# Design review: a minibinder against a DUF2833 protein

The target is a DUF2833 domain-containing protein from the Rhizobium/Agrobacterium group.

Target sequence: MKRKPPPSTTRLEVRPSVPDDVTYLAPRLRMADLESLVACASPSAEVSLARGLQHSDICLTALDDEGLPVVMFGTVPYRQDSTVGNLWFLSADDLRTDAERLTATANHHVEIFHGKYPILSSFMDCRDRSRERMLQRCGFDFGKIAKSPSGHNFQEAFKIRSAACVIQ

The starting design is a helical minibinder of 76 residues: MKLSKEEMKKLARKAFREMFSAFEMYDFLAKKIGKEVAYALMAFLFKEAGYKELAENEEVLDELVEKFLKEYEKNQ

Predicted starting complex, target first:
């Protein structure tokens, strides 16, 4: 049976990450992610992804229509505080996956992550305009800027779970 | 934990001026006013305005802290 490509707003398939996802994705990261890792003095893409897999309480892989990894992403608890989760994403340079599908996938899982973390926080490279747009569309706000070891600007993107259970 | 309206405004100003991240803002506030009030305040402020507006305009921040306190007291 022919697999029909999903509409541009349809989410990518997502599953728990496996070690083979690291091997596949590491040589295929988009340039903006490689530059961000270098700016943070990462030894390599493979090490960063492997650490993401090892240290994340939730580590997920988004797949393209052929079932191949295009994003690894997840959350790491911040200093064992159950209120704040550090959110991360590392993406392939995959021209076949449009920004709307990536954003819809991210937005869906951000809301799931809010089930565990009332506050989500991530520092992103200020040079990464596509990640900035994705996070804006997921409802993230942008806060303070810090410098990486190499002197590049990173800005905090954060999201606070909706106030429905806080003040009504 | 019973802070006056003016003390709450000063705390919020300090949080936006001096804290490096959303975690540090939460942690700072939680130590002064408790975890529930700290989260409720942050959720309220960021629902009503963005980080840039809150950090750059103390009059907006003050007004929203006042509004928060009025709404929070009604729900007690």
């Amino acid at each position: 049976m022919k697999r029909k490509p999903p509409p541009s707003t349809t989410r990518l398939e997502v599953r728990p990450s496996v070690p083979d996802d690291v091997t596949y994705l590491a040589p295929r990261l988009r340039m903006a992610d490689l530059e961000s890792l270098v700016a943070c003095a990462s030894p390599s893409a493979e090490v960063s992804l492997a650490r993401g897999l090892q240290h994340s309480d939730i580590c997920l892989t988004a797949l393209d229509d052929e079932g191949l990894p295009v994003v690894m992403f997840g959350t790491v608890p911040y200093r064992q505080d159950s209120t704040v989760g550090n959110l991360w994403f590392l993406s392939a340079d995959d021209l076949r996956t449009d920004a709307e599908r990536l954003t819809a996938t991210a937005n869906h899982h951000v809301e799931i992550f809010h089930g565990k973390y009332p506050i989500l926080s991530s520092f992103m490279d200020c040079r990464d305009r596509s990640r900035e747009r994705m996070l804006q569309r997921c409802g993230f706000d942008f806060g303070k800027i810090a410098k990486s070891p190499s002197g590049h600007n990173f800005q905090e993107a954060f999201k606070i779970r909706s106030a429905a259970c806080v003040i009504q | 934990m019973k802070l006056s309206k003016e003390e709450m405004k000063k705390l919020a100003r300090k949080a936006f001026r001096e804290m490096f991240s959303a975690f540090e803002m939460y942690d700072f506030l939680a130590k002064k006013i408790g975890k529930e009030v700290a989260y409720a305040l942050m959720a309220f402020l960021f629902k009503e305005a963005g980080y840039k507006e809150l950090a750059e305009n103390e009059e907006v921040l003050d007004e929203l802290v006042e509004k928060f306190l009025k709404e929070y007291e009604k729900n007690q």

All structures here are computer models, and effects on binding are predicted from them, not measured.

The binder lies across target strands and their neighbouring loops. Its Phe16, Ala22 and Tyr51 make backbone hydrogen bonds to target Lys144, Glu156 and Asp141, respectively. The loop after helix 1 covers target Phe123, helix 2 reaches target Tyr78 and Ile119, and helix 3 runs over target Ile160 toward the target's C-terminal tail. Each trial mutates the parent sequence, meaning the best design up to that point.

## Helix 2 and the preceding loop

Trial 1 combines Ala22Asn and Lys47Met. Besides its backbone bond, Ala22 rests against target Phe158, while Lys47 has no steady partner. With these mutations, the binder likely ranks far below the parent sequence. The variant cannot be placed reliably on the target, so contacts cannot show which mutation is responsible.

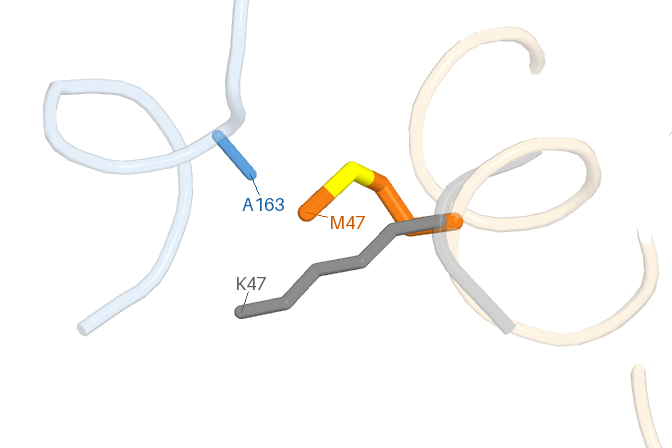
Lys47Met near target Ala163, overlaid on the parent's pose, with the old side chain gray, the new one orange and target residues blue. Throughout, dashed lines are the polar contacts of just the one model drawn; the discussion ignores those that don't recur across predictions.

Trial 2, Tyr26Lys, replaces a ring that lies against target Thr83 and Ile119. After this mutation, the binder is predicted to show a large loss in affinity. No dependable pose emerges, but a flexible, charged lysine is plausibly poor cover for the nonpolar isoleucine.

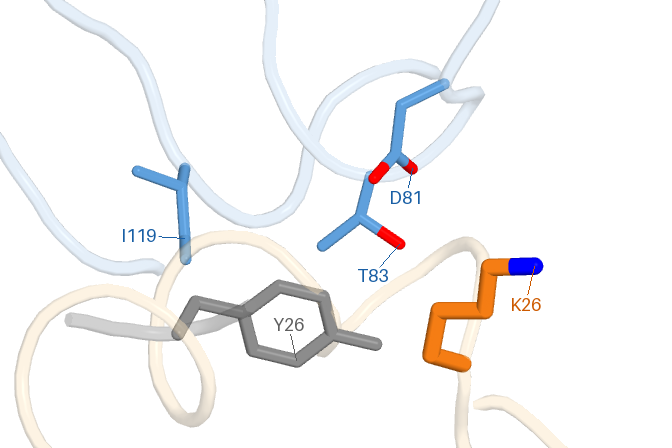
Tyr26Lys overlaid on the parent's pose, with target Asp81, Thr83 and Ile119.

Trial 3, Phe20Trp, enlarges a loop residue that contacts target Phe123 and Ala146. The mutation is expected to weaken the complex. Tryptophan trades those partners for target Lys144, suggesting that the larger ring does not fit the same spot. A new salt bridge from binder Asp27 to target Arg79 does not make up the difference.

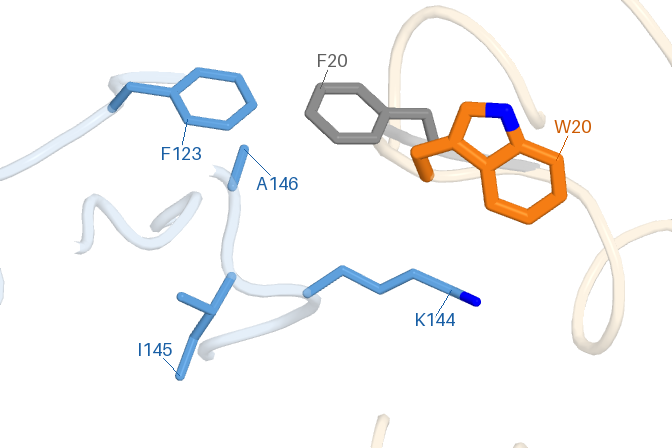
Phe20Trp with target Phe123, Lys144, Ile145 and Ala146.

## Helices 3 and 4 over the target strands

Trial 4 makes Tyr51Met in helix 4, where tyrosine spans target Phe142, Gly143, Lys144 and Phe158. For this variant, binding probably deteriorates. Methionine loses the Phe142 contact and the backbone bond to target Asp141, so the flat ring may both cover the strand and position the binder's backbone.

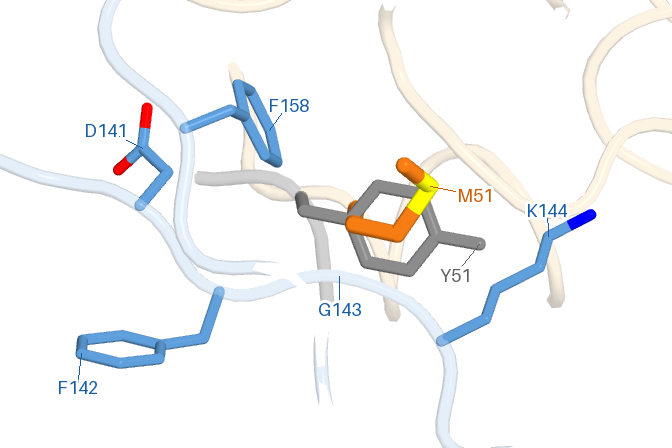
Tyr51Met with target Asp141 through Lys144 and Phe158.

Trial 5 pairs Met42Trp with Ala43Val in helix 3. Met42 bridges target Ile119 and Ile160, while Ala43 grazes target Ile160, Arg161, Ala163 and Val166. The variant is predicted to bind far worse. Valine meets Ala163, but tryptophan loses Ile119. Added bulk at either position may keep the helix from seating.

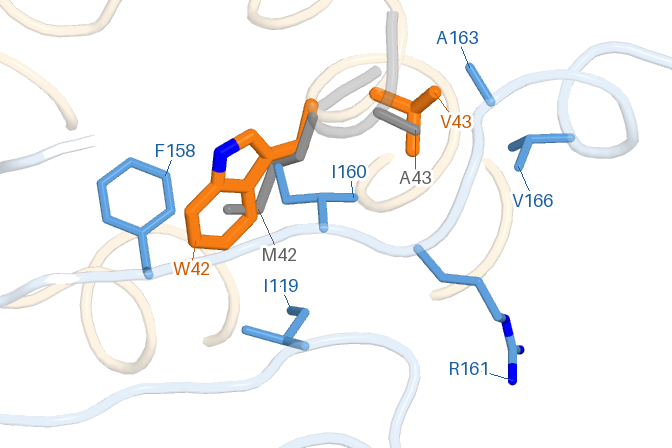
Met42Trp and Ala43Val with target Ile119, Ile160 and Ala163.

## The end of helix 1 and its loop

Trial 6, Ser21Arg, changes a small loop residue sitting against target Phe123. With arginine, the binder likely ranks far below the parent sequence. The new side chain keeps Phe123 and reaches target Glu156, while binder Phe44 loses target Ile167. That distant loss suggests that accommodating arginine shifts the binder.

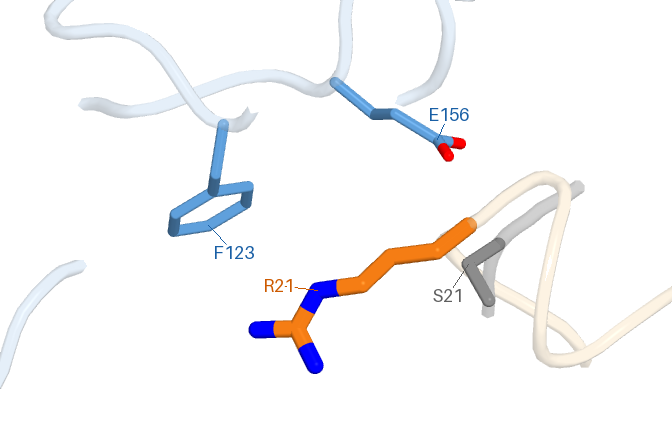
Ser21Arg with target Phe123 and Glu156.

Trial 7, Arg17Trp, alters a helix 1 residue that only brushes target Lys144. The binder is predicted to show about the same affinity, and the mutation is not kept. Tryptophan is equally peripheral, which probably explains why so different a side chain matters so little.

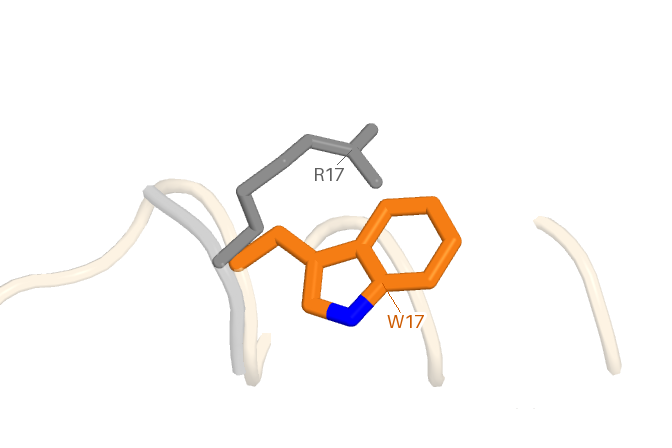
Arg17Trp, with no target residue near enough to draw.

## Helix 3 and the target's C-terminal stretch

Trial 8 combines Tyr39Arg and Ala43Gly. Tyr39 contacts target Pro118 and Ile160 and hydrogen-bonds to the backbone of target Arg161; Ala43 makes only glancing contact. The pair is expected to weaken the complex greatly. Arginine keeps Pro118 but loses the bond and brings positive charge close to Arg161. Repulsion may contribute, as may glycine's tendency to loosen helices.

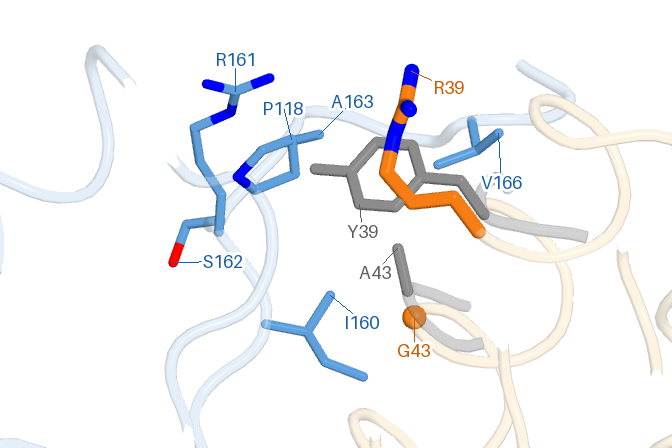
Tyr39Arg and Ala43Gly with target Pro118, Ile160, Arg161 and Ala163.

Trial 9, Ala43Pro, changes that lightly touching alanine on its own. So mutated, the binder is predicted to bind much less strongly. It has no trustworthy pose to inspect, but proline within a helix removes a backbone hydrogen bond and could distort this binding face.

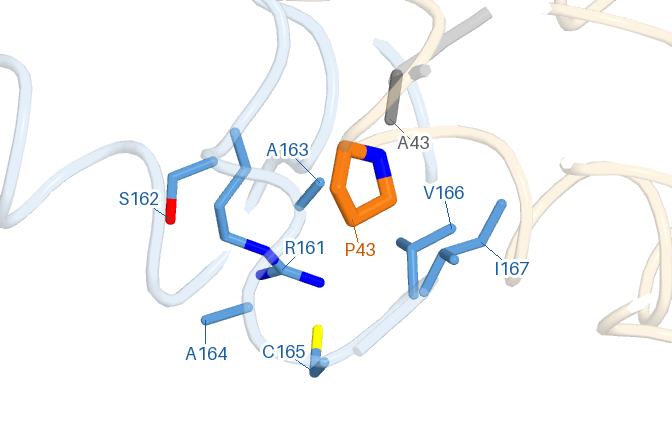
Ala43Pro overlaid on the parent's pose, with target Arg161 through Ile167.

Trial 10, Phe46His, swaps the ring lying on target Phe158 and Ile160. For this variant, binding probably improves, and His46 enters the parent sequence. Histidine keeps the same partners while binder Phe44 loses target Ile167, so the contacts do not explain the gain. A smaller, more polar ring may suit a site near target Asp141.

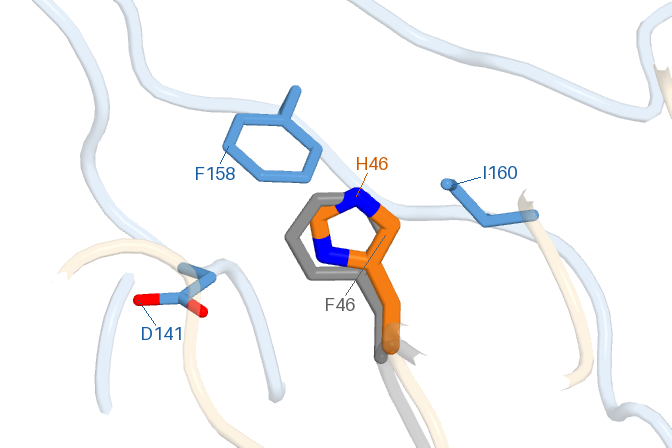
Phe46His with target Asp141, Phe158 and Ile160.

## The start of helix 2 and the flanking helices

Trial 11 combines Ala22Val and Lys47Asp. Ala22 engages target Glu156 and Phe158, and Lys47 has no lasting contact. The variant is predicted to bind better, and both mutations are carried forward. Valine keeps the backbone bond and adds packing against target Ile119 and Glu156. Aspartate hydrogen-bonds to target Ser162, and binder Asn75 gains a bond to the backbone of target Ile167. Fuller packing, the new polar contacts, or both could account for the gain.

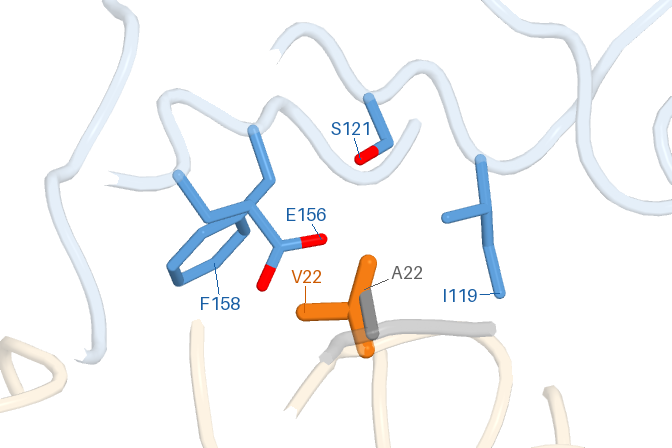
Ala22Val with target Ile119, Ser121, Glu156 and Phe158.

Trial 12 makes Phe23Gln and the reversion His46Phe. Phe23 now contacts target Tyr78, Val84 and Ser121, and His46 lies on target Phe158 and Ile160. With both mutations, the binder likely ranks alongside the parent sequence, which stays as it is. Both positions keep their partners and glutamine hydrogen-bonds to Ser121, although binder Val22 loses target Ile119. Glutamine might be offsetting a cost of the reversion, but the trial cannot separate them.

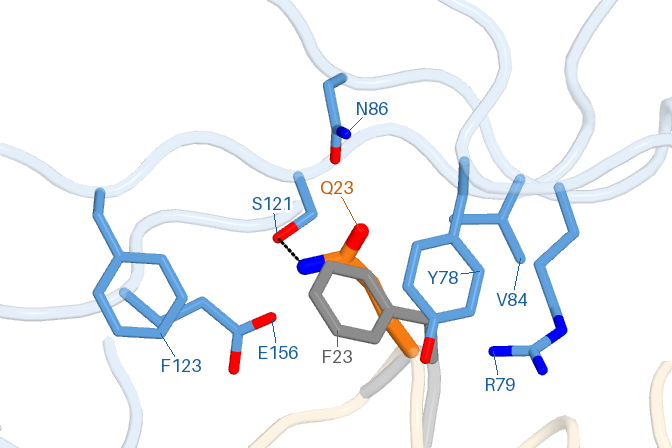
Phe23Gln with target Tyr78, Val84 and Ser121.

Trial 13, Phe16Leu, changes the helix 1 residue that makes a backbone bond to target Lys144. Afterward, the binder is expected to show roughly equal affinity, and Phe16 stays. Leucine only skims Lys144, suggesting that this bond contributes little by itself.

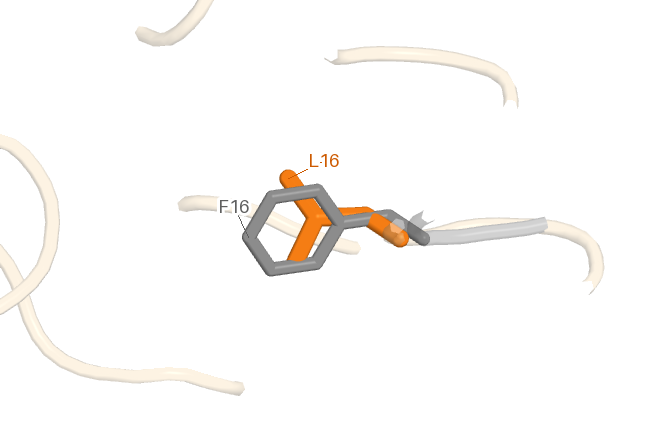
Phe16Leu, with no target residue close enough to show.

Trial 14, Phe23Trp, enlarges the ring facing target Tyr78, Val84 and Ser121. The mutation is expected to leave the strength of the complex about unchanged and is not adopted. Tryptophan exchanges Ser121 for target Arg79, apparently an even trade.

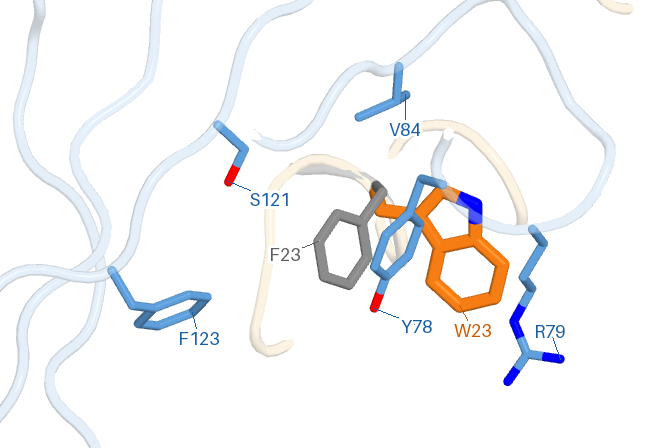
Phe23Trp with target Tyr78, Arg79, Val84 and Ser121.

## The loop and helices 2 and 3

Trial 15 pairs Phe20Leu with Ala43Leu. Phe20 covers target Phe123 and Ala146, and Ala43 now rests on target Ala163. With these changes, the binder is predicted to bind far less strongly. Leu20 merely grazes target Lys144, and Leu43 moves onto target Ile160. Binder Phe16 and Met19 lose their backbone bonds to Lys144, and binder His46 leaves target Phe158. New polar contacts appear, including a salt bridge from binder Glu24 to Lys144, but they seem to be poor compensation for the disturbed fit.

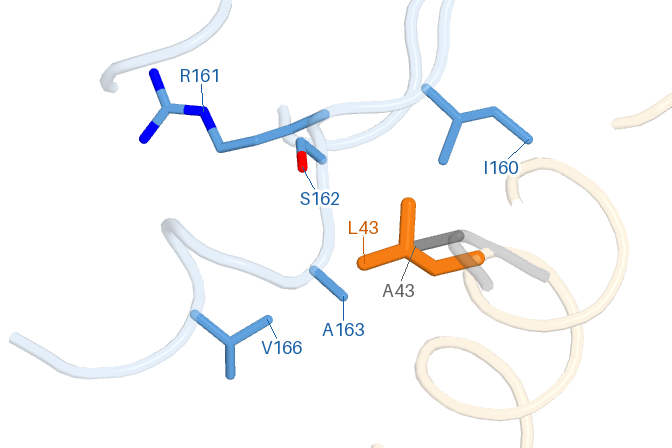
Ala43Leu with target Ile160, Arg161, Ser162, Ala163 and Val166.

Trial 16 combines Ser21Tyr and Tyr39Gln. Ser21 touches target Phe123, while Tyr39 lies on target Pro118 and Ile119 and bonds to the backbone of target Arg161. For this variant, binding probably deteriorates sharply. Tyr21 adds contact with target Glu156, but Gln39 retains only Pro118. Crowding at position 21 and lost anchoring at position 39 are both plausible causes, echoing trials 6 and 8.

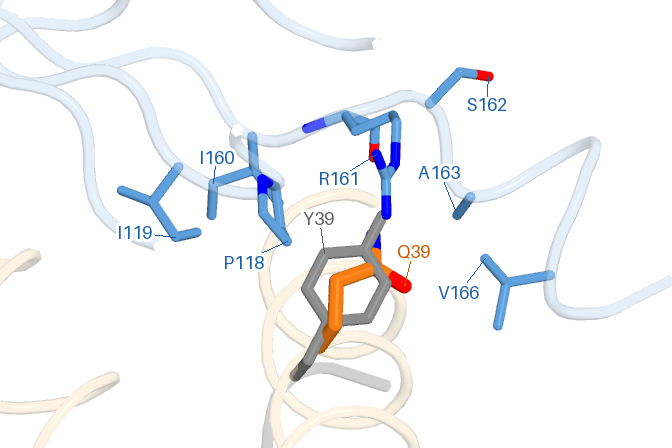
Tyr39Gln with target Pro118, Ile119, Ile160 and Arg161.

Trial 17, Phe23Pro, replaces the ring against target Tyr78, Val84 and Ser121. The variant is predicted to bind better and becomes the parent sequence. Proline keeps those partners and binder Val22 loses target Ile119, so the contacts offer no clear cause. Proline is well suited to the first turn of a helix and may steady the start of helix 2 in a way that glutamine and aromatic residues cannot.

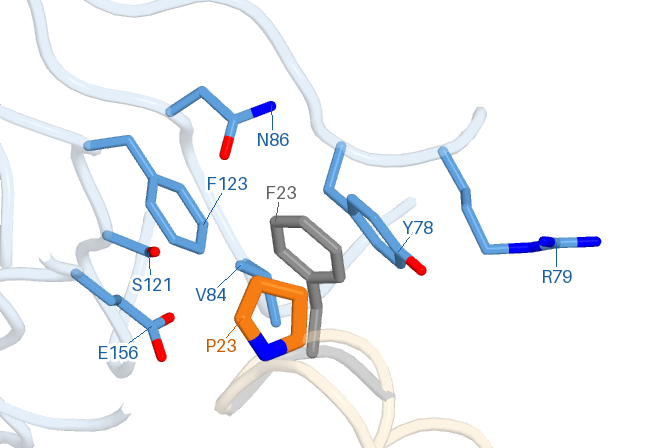
Phe23Pro with target Tyr78, Val84 and Ser121.

## The whole interface

The best design carries Ala22Val, Phe23Pro, Phe46His and Lys47Asp. It is predicted to bind far better than the starting design, and its interface is modelled with confidence.

Final sequence: MKLSKEEMKKLARKAFREMFSVPEMYDFLAKKIGKEVAYALMAFLHDEAGYKELAENEEVLDELVEKFLKEYEKNQ

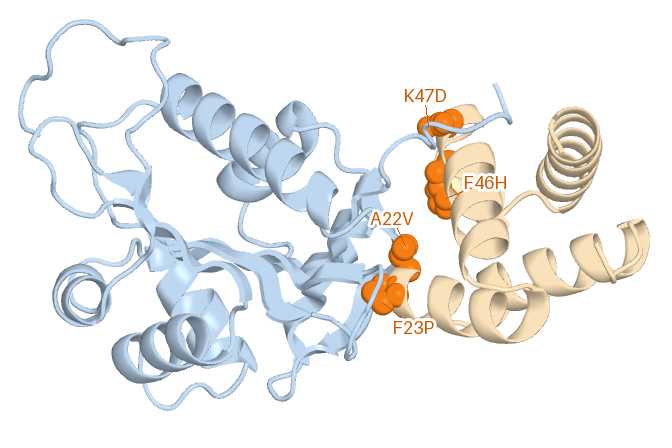
The final complex, with the target pale blue, the binder pale orange and the side chains that differ from the start as orange spheres.

The predictions favor close, largely nonpolar cover over target Ile119, Phe123, Phe158 and Ile160, with hydrogen bonds around it. On the binder, single mutations support keeping Phe20, Tyr26 and Tyr51, although Phe20 is not among the final design's steady contacts. Paired mutations suggest keeping Met42 across the target isoleucines and Tyr39 for its bond to the backbone of target Arg161.

The favored changes are all compact: proline at binder position 23, histidine at 46, and valine at 22 together with an aspartate at 47 that bonds to target Ser162. Binder positions 16 and 17 appear indifferent to the replacements tried.

The predictions argue against large side chains at binder position 21, lysine at 26 and probably arginine at 39. Alanine is the safest choice at 43, since every variant that changes it is predicted to bind far worse, although only proline is tested there alone.